Reshaping a nanobody against a bacterial PH domain-containing protein

The surface this nanobody covered was built from several beta strands, their neighboring loops and a stretch of helix, with aromatic, aliphatic and charged side chains side by side. It belonged to a PH domain-containing protein from Candidatus Uhrbacteria, and the sequence here may represent just one domain. All structures and outcomes below were model predictions, and experiments might show something different.

Target sequence: MDSTKQFFLTAQDSIEEFNQWVRWVQPKALVDHICFKCEDTEEFERLRTMFEAESQYSYQSIISGRRILIVKFLEPLQTGLGDVWFLELSDQKLDGSQTSGFDHIEMYPMEETLESLVEELRAKGMHFAIVERPHHTTYDFELGSGFKVRLEPEALIEKIQREEM

Starting nanobody: QVQLVESGGGLVQSGDSLRLSCTASGRLSSFSELGWYRQAPGKRRELVADIFPGGLAFYADSVKGRFTISRDNTKDTVYLQMNSLKPEDTAVYYCNAIEKRSNEQYWGKGTQVTVSS

Folding the sequences together gives this model.
């Protein structure tokens, strides 16, 4: 992988699957970011170096014991729920549990509470895995490929600010 | 509708400082992101600095260490402190905001900064 254009091409199947889901469900939500998980530090360093050269900016932080690179794209990834300007690039977790690839797209409620959005989607047949985190709870729904839609009450940047304080 | 009004531009000499202000017609807390962009003649609009509600800020490489973005929620104003100005900083500077609830993007009309050598 030798450019951000090639990296975005590898996301196309996941984005199209998300778009089909959006067309069917019409969620009252806003997109925040897309997440790519690295299987090892070599993959993380290669992608970090690429995005340091080919982004509006990138920012490295530590979240839950591993490096996270936040990338603001030069051009957004277009989705059926709006433009995605941010990538969360995750180094491998300490327990080694990550497999390389696009893991999830994250969204938050447009006008209602997180609980209200969850109930809206449950009424449409979605079944969420509930993930408890030190500062908040997330709700994950797997699409057919295993690519996930993640619901959170807060934007990625707010999470980073809390974790670094 | 949200309005963003920039001020503080002008003609200065290389090495001088300027502070730009951007005042919003609504509360800054309603935005998920606030920023400054600039456009020089013949170039595309580019990010200068971005700031988030908790104060975390990001900068273009060309301005790191010289420019500082900040916000004052009590005055609903975002600032860009520009130090050690260079002729290459000459541009129209635009304030930008993204509203949380609508995800709509708003732009000011811009303020001209001209740095003479």

The starting nanobody, 117 residues long, could not be placed reliably on the target. It served as the first reference, meaning the best design so far, on which each variant was built and against which it was judged. The substitutions fell in its three binding loops, CDR1, CDR2 and CDR3.

With G54→R and F58→G in CDR2, predicted binding diminished. The pair added a long, charged side chain and removed an aromatic ring, but neither design had a dependable pose to explain the result.

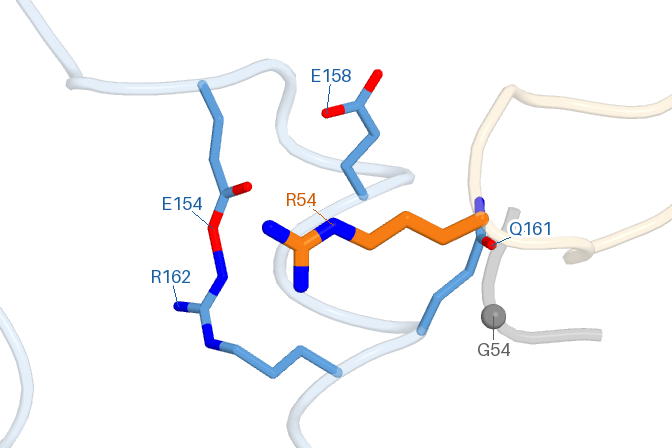
Binder G54→R near target E154, E158, Q161 and R162, with the old residue in gray, the new in orange and the target's in blue. Each close-up shows one of several predicted models, with close polar atoms joined by dashes; the description keeps to bonds found in a majority of the models.

The CDR2 substitutions D50→Y, G54→P and L56→E seemed unfavorable to modelled binding. Proline restricts a backbone that glycine leaves flexible, though with the placement still uncertain, the cause remained unknown.

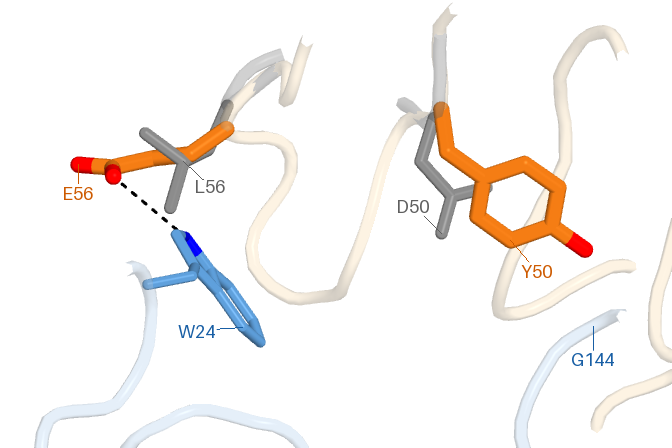
Binder D50→Y and L56→E with target W24 and G144, the old binder overlaid on the new pose.

After L56→M and A57→T in CDR2, computed binding was worse than that of the reference. A flexible hydrophobic side chain beside a branched polar one yielded no trustworthy contacts to interpret.

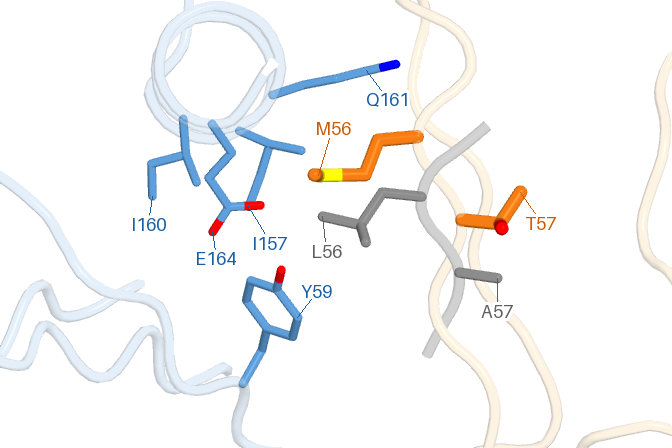
Binder L56→M and A57→T with target Y59, I157, I160, Q161 and E164.

Another variant combined F52→Y and L56→K, which hurt predicted binding. Both made CDR2 more polar, and how the loop met the target stayed unresolved.

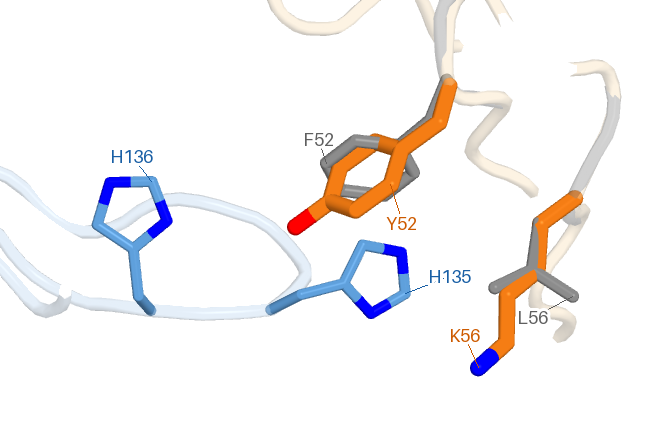
Binder F52→Y and L56→K with target H135 and H136, the old binder overlaid on the new pose.

Introducing P53→I in CDR2 and S102→A in CDR3 was predicted to lower binding. The loops gave up a rigid ring and a hydroxyl, again without settling into an interpretable pose.

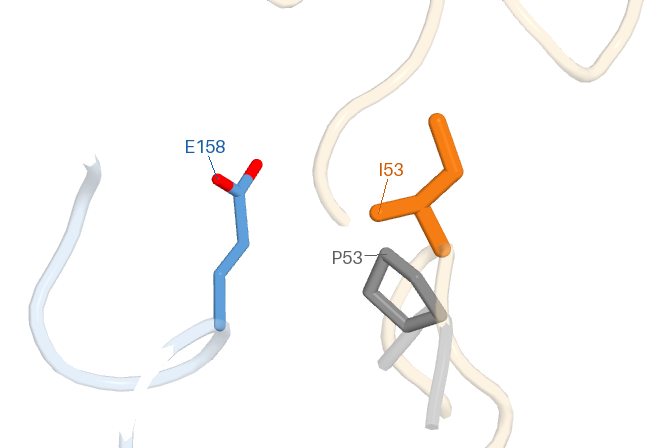
Binder P53→I with target E158.

With F58→Y in CDR2 and R101→E in CDR3, modelled binding weakened. One added a hydroxyl and the other reversed a charge, but no reliable contacts showed which mattered. The starting design remained the reference.

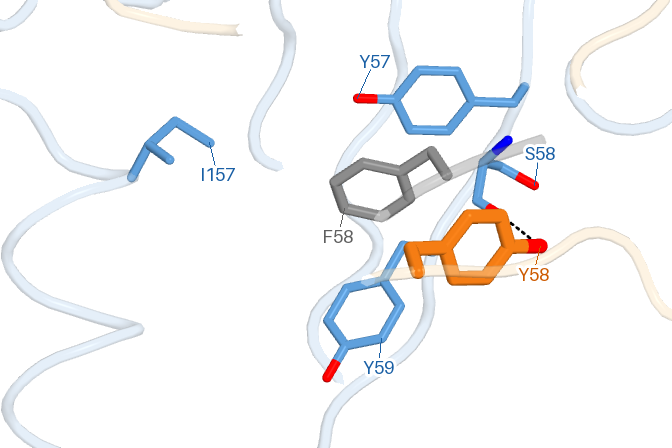
Binder F58→Y with target Y57, S58, Y59 and I157.

Placed together, L56→M in CDR2 and N103→G in CDR3 appeared highly favorable to predicted binding, and this variant became the reference. A well-defined pose emerged. Binder M56 nestled against target Y59, I157, I160 and Q161, and its backbone hydrogen-bonded to that glutamine. The backbone of binder G103 hydrogen-bonded to target W85.

Unbranched methionine may adapt well to the largely hydrophobic patch between strand and helix, while glycine may let CDR3 approach closely. Neither could claim the gain alone, and L56→M had already appeared in a losing pair.

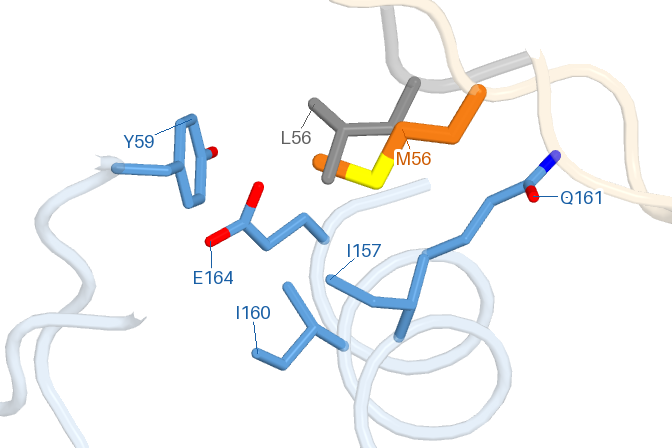
Binder L56→M with target Y59, I157, I160, Q161 and E164.

After G54→N and F58→L in CDR2 and G103→H in CDR3, expected binding was far worse than that of the reference, and the pose became uncertain. Binder F58 had rested against target Y57, Y59 and I157, while the two glycines had made backbone hydrogen bonds to target Q161 and W85. Leucine may have covered the tyrosines poorly, or histidine may have crowded the tryptophan.

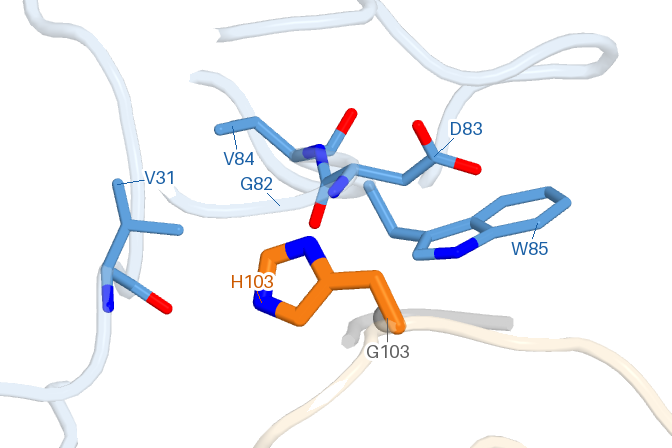
Binder G103→H overlaid on the reference pose, with target V31, G82, D83, V84 and W85.

Next came F58→W in CDR2 with G103→A in CDR3, which badly hurt computed binding and left no dependable placement. The larger ring may not have fitted where F58 met the target's tyrosines. Alternatively, even a methyl group at binder position 103 may have disturbed the backbone's approach to target W85.

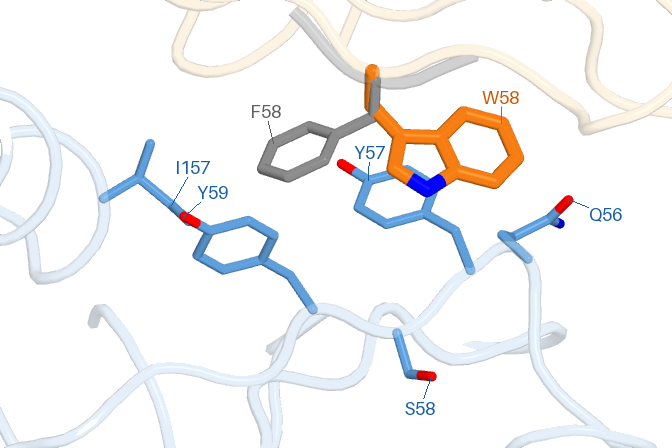
Binder F58→W overlaid on the reference pose, with target Q56, Y57, S58, Y59 and I157.

Introducing G54→N and M56→I in CDR2 with S102→D in CDR3 sharply lowered predicted binding. Binder N54 touched target E158 and hydrogen-bonded to Q161, and binder D102 kept serine's backbone bond to target D83. Binder I56, however, reached only target I157 and Q161, losing Y59, I160 and its backbone hydrogen bond. The salt bridge from binder R101 to target E111 also vanished. Isoleucine's shorter reach and the new acid beside R101 were both plausible causes.

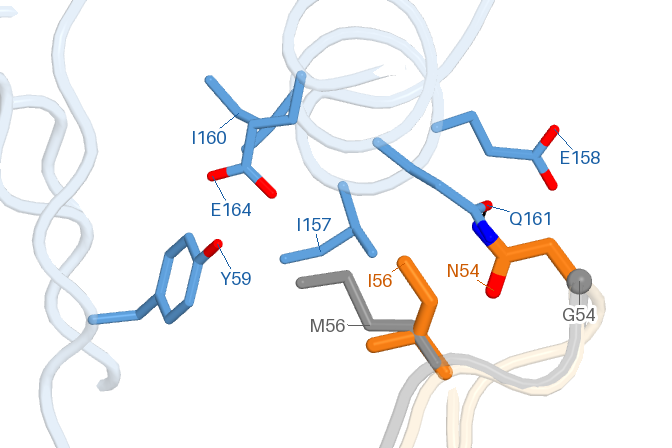
Binder M56→I and G54→N with target Y59, I157, E158, I160, Q161 and E164.

With S102→G and E104→R in CDR3, modelled binding was enhanced, and both were carried into the new reference. Binder G102 retained the backbone-to-backbone hydrogen bond with target D83, which needs no side chain. Position 104 made no lasting contact as either residue, while Y37 in the binder's framework gained a hydrogen bond to target Q56. Extra loop freedom or the change in charge may have helped.

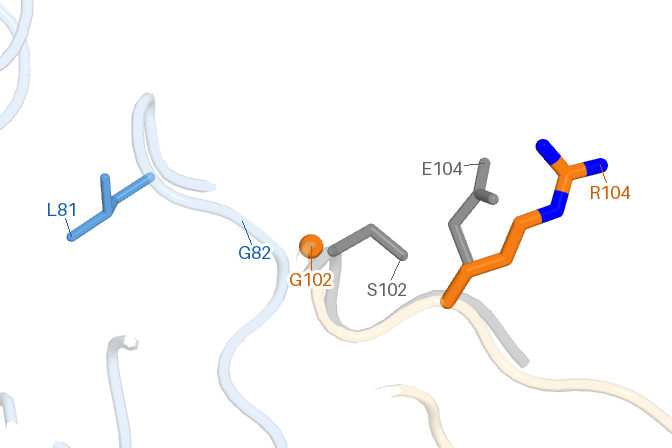
Binder S102→G and E104→R with target L81 and G82.

S32→M in CDR1, A57→T in CDR2 and K100→R in CDR3 together seemed unfavorable to computed binding. Binder M32 reached target F86, where serine had made no stable contact. Position 57 stayed unengaged, and arginine lay against target L30 as lysine had. Elsewhere, binder Q105 gained a hydrogen bond to target Q56, but binder D50 lost its salt bridge with target K72. That loss may have outweighed the additions.

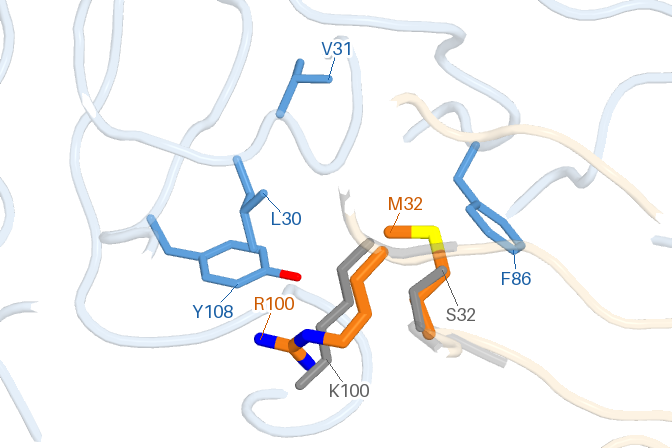
Binder K100→R and S32→M with target L30, V31, F86 and Y108.

After P53→I in CDR2 and G103→F in CDR3, predicted binding fell far below that of the reference, and the nanobody could no longer be placed with confidence. Binder P53 had only grazed target E158, whereas G103 had bonded to target W85. A bulky ring in place of glycine was a likely culprit, although P53→I had also featured in an earlier loss.

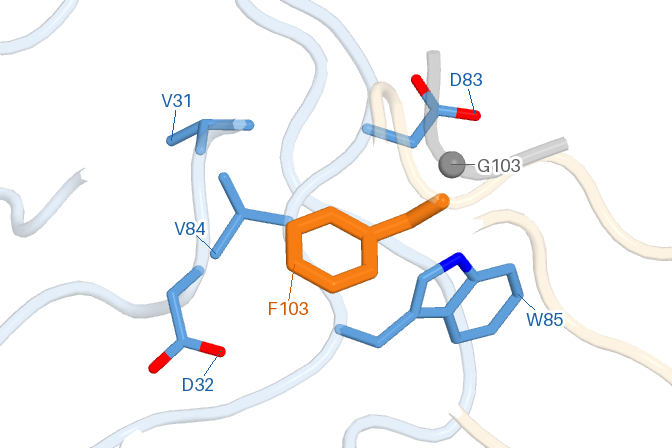
Binder G103→F overlaid on the reference pose, with target V31, D32, D83, V84 and W85.

Another variant joined S32→M and E33→V in CDR1 with E99→L in CDR3, which helped modelled binding and gave a new reference. The contacts did not explain why. Binder E33 had formed a salt bridge with target K72 and leaned on target F86, yet V33 merely brushed the lysine, and the newly engaged M32 only skimmed the phenylalanine. Position 99 had no persistent contact before or after. Binder Y37 also lost its bond to target Q56, and binder M56 its contact with target I160.

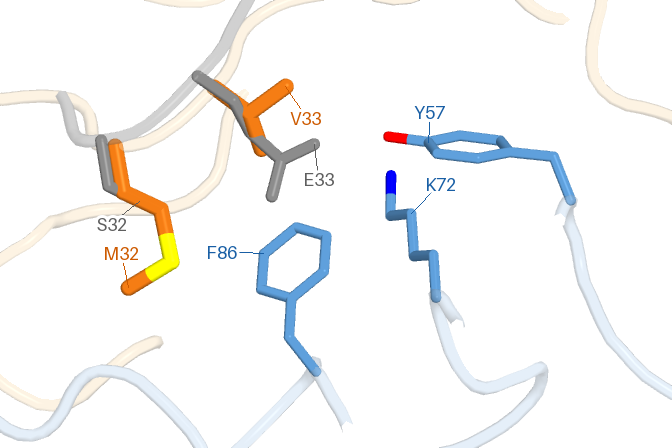
Binder E33→V and S32→M with target Y57, K72 and F86.

Introducing G55→N in CDR2 and I98→F in CDR3 was expected to lower binding greatly, and the pose lost its definition. Binder G55 had lightly touched target Q161, and binder I98 had packed against target W85. Phenylalanine may have been too large beside that tryptophan, or asparagine may have altered the CDR2 turn.

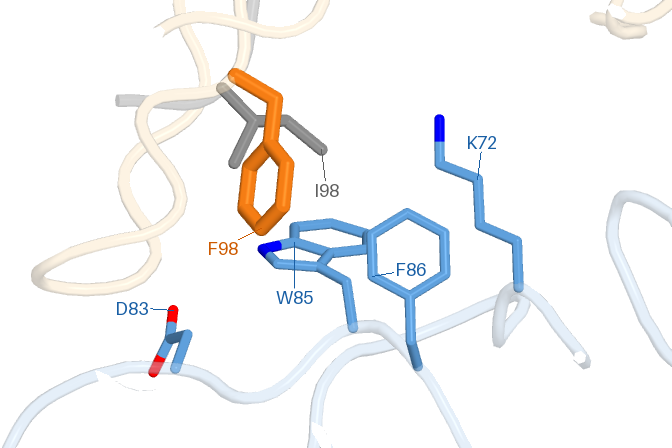
Binder I98→F overlaid on the reference pose, with target K72, D83, W85 and F86.

With G54→L in CDR2 and R101→Y in CDR3, predicted binding was roughly preserved, and the reference stayed unchanged. Leucine kept glycine's backbone bond to target Q161 and lost the one to E158, but packed against both and R162. Tyrosine retained arginine's contacts with target L30 and M110 without the salt bridge to E111. Added packing may have offset the lost polar bonds.

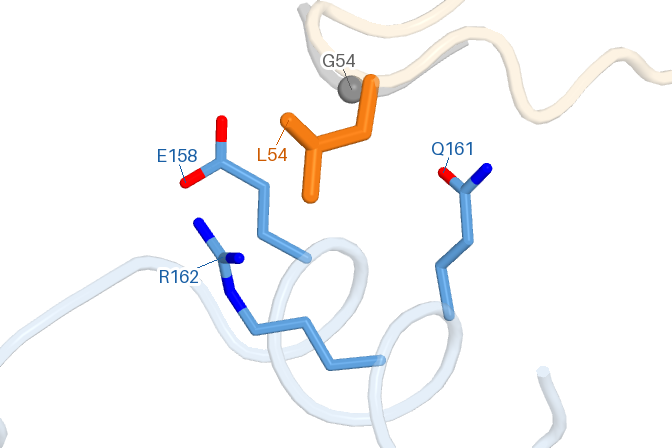
Binder G54→L with target E158, Q161 and R162.

The best design overall carried S32→M, E33→V, L56→M, E99→L, S102→G, N103→G and E104→R. It had a confidently modelled interface and was predicted to bind far better than the start.

Final nanobody: QVQLVESGGGLVQSGDSLRLSCTASGRLSSFMVLGWYRQAPGKRRELVADIFPGGMAFYADSVKGRFTISRDNTKDTVYLQMNSLKPEDTAVYYCNAILKRGGRQYWGKGTQVTVSS

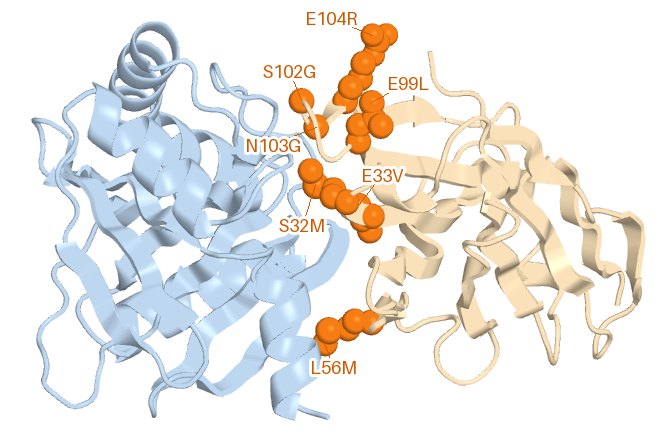
The final complex, with the target in pale blue, the binder in pale orange and side chains that differ from the start as orange spheres.

The predictions favored a binder whose CDR2 laid hydrophobic side chains across the target's strands and helix: phenylalanine at 52 against target F86 and I157, methionine at 56 against target Y59, I157 and Q161, and phenylalanine at 58 against target Y57, Y59 and I157. Beside them, binder D50 paired with target K72 and hydrogen-bonded to target Y57, with framework residues Y37 and L47 extending the interface.

In CDR3, they favored glycines at 102 and 103, offering backbone hydrogen bonds to target D83 and W85, with binder I98 and Q105 against the same tryptophan. The long side chains of binder K100 and R101 covered target L30, and the arginine also reached target M110 and E111. Binder positions 54 and 101 allowed some latitude, accepting leucine and tyrosine together.

The changes to avoid, each seen only alongside other substitutions, were a side chain at binder position 103, replacement of F58, isoleucine at 53 or 56, threonine at 57 and a bulky ring at 98. Every variant that introduced an acidic residue also fared worse, so the predictions tentatively favored loops with few acids, while keeping D50 opposite the target's lysine.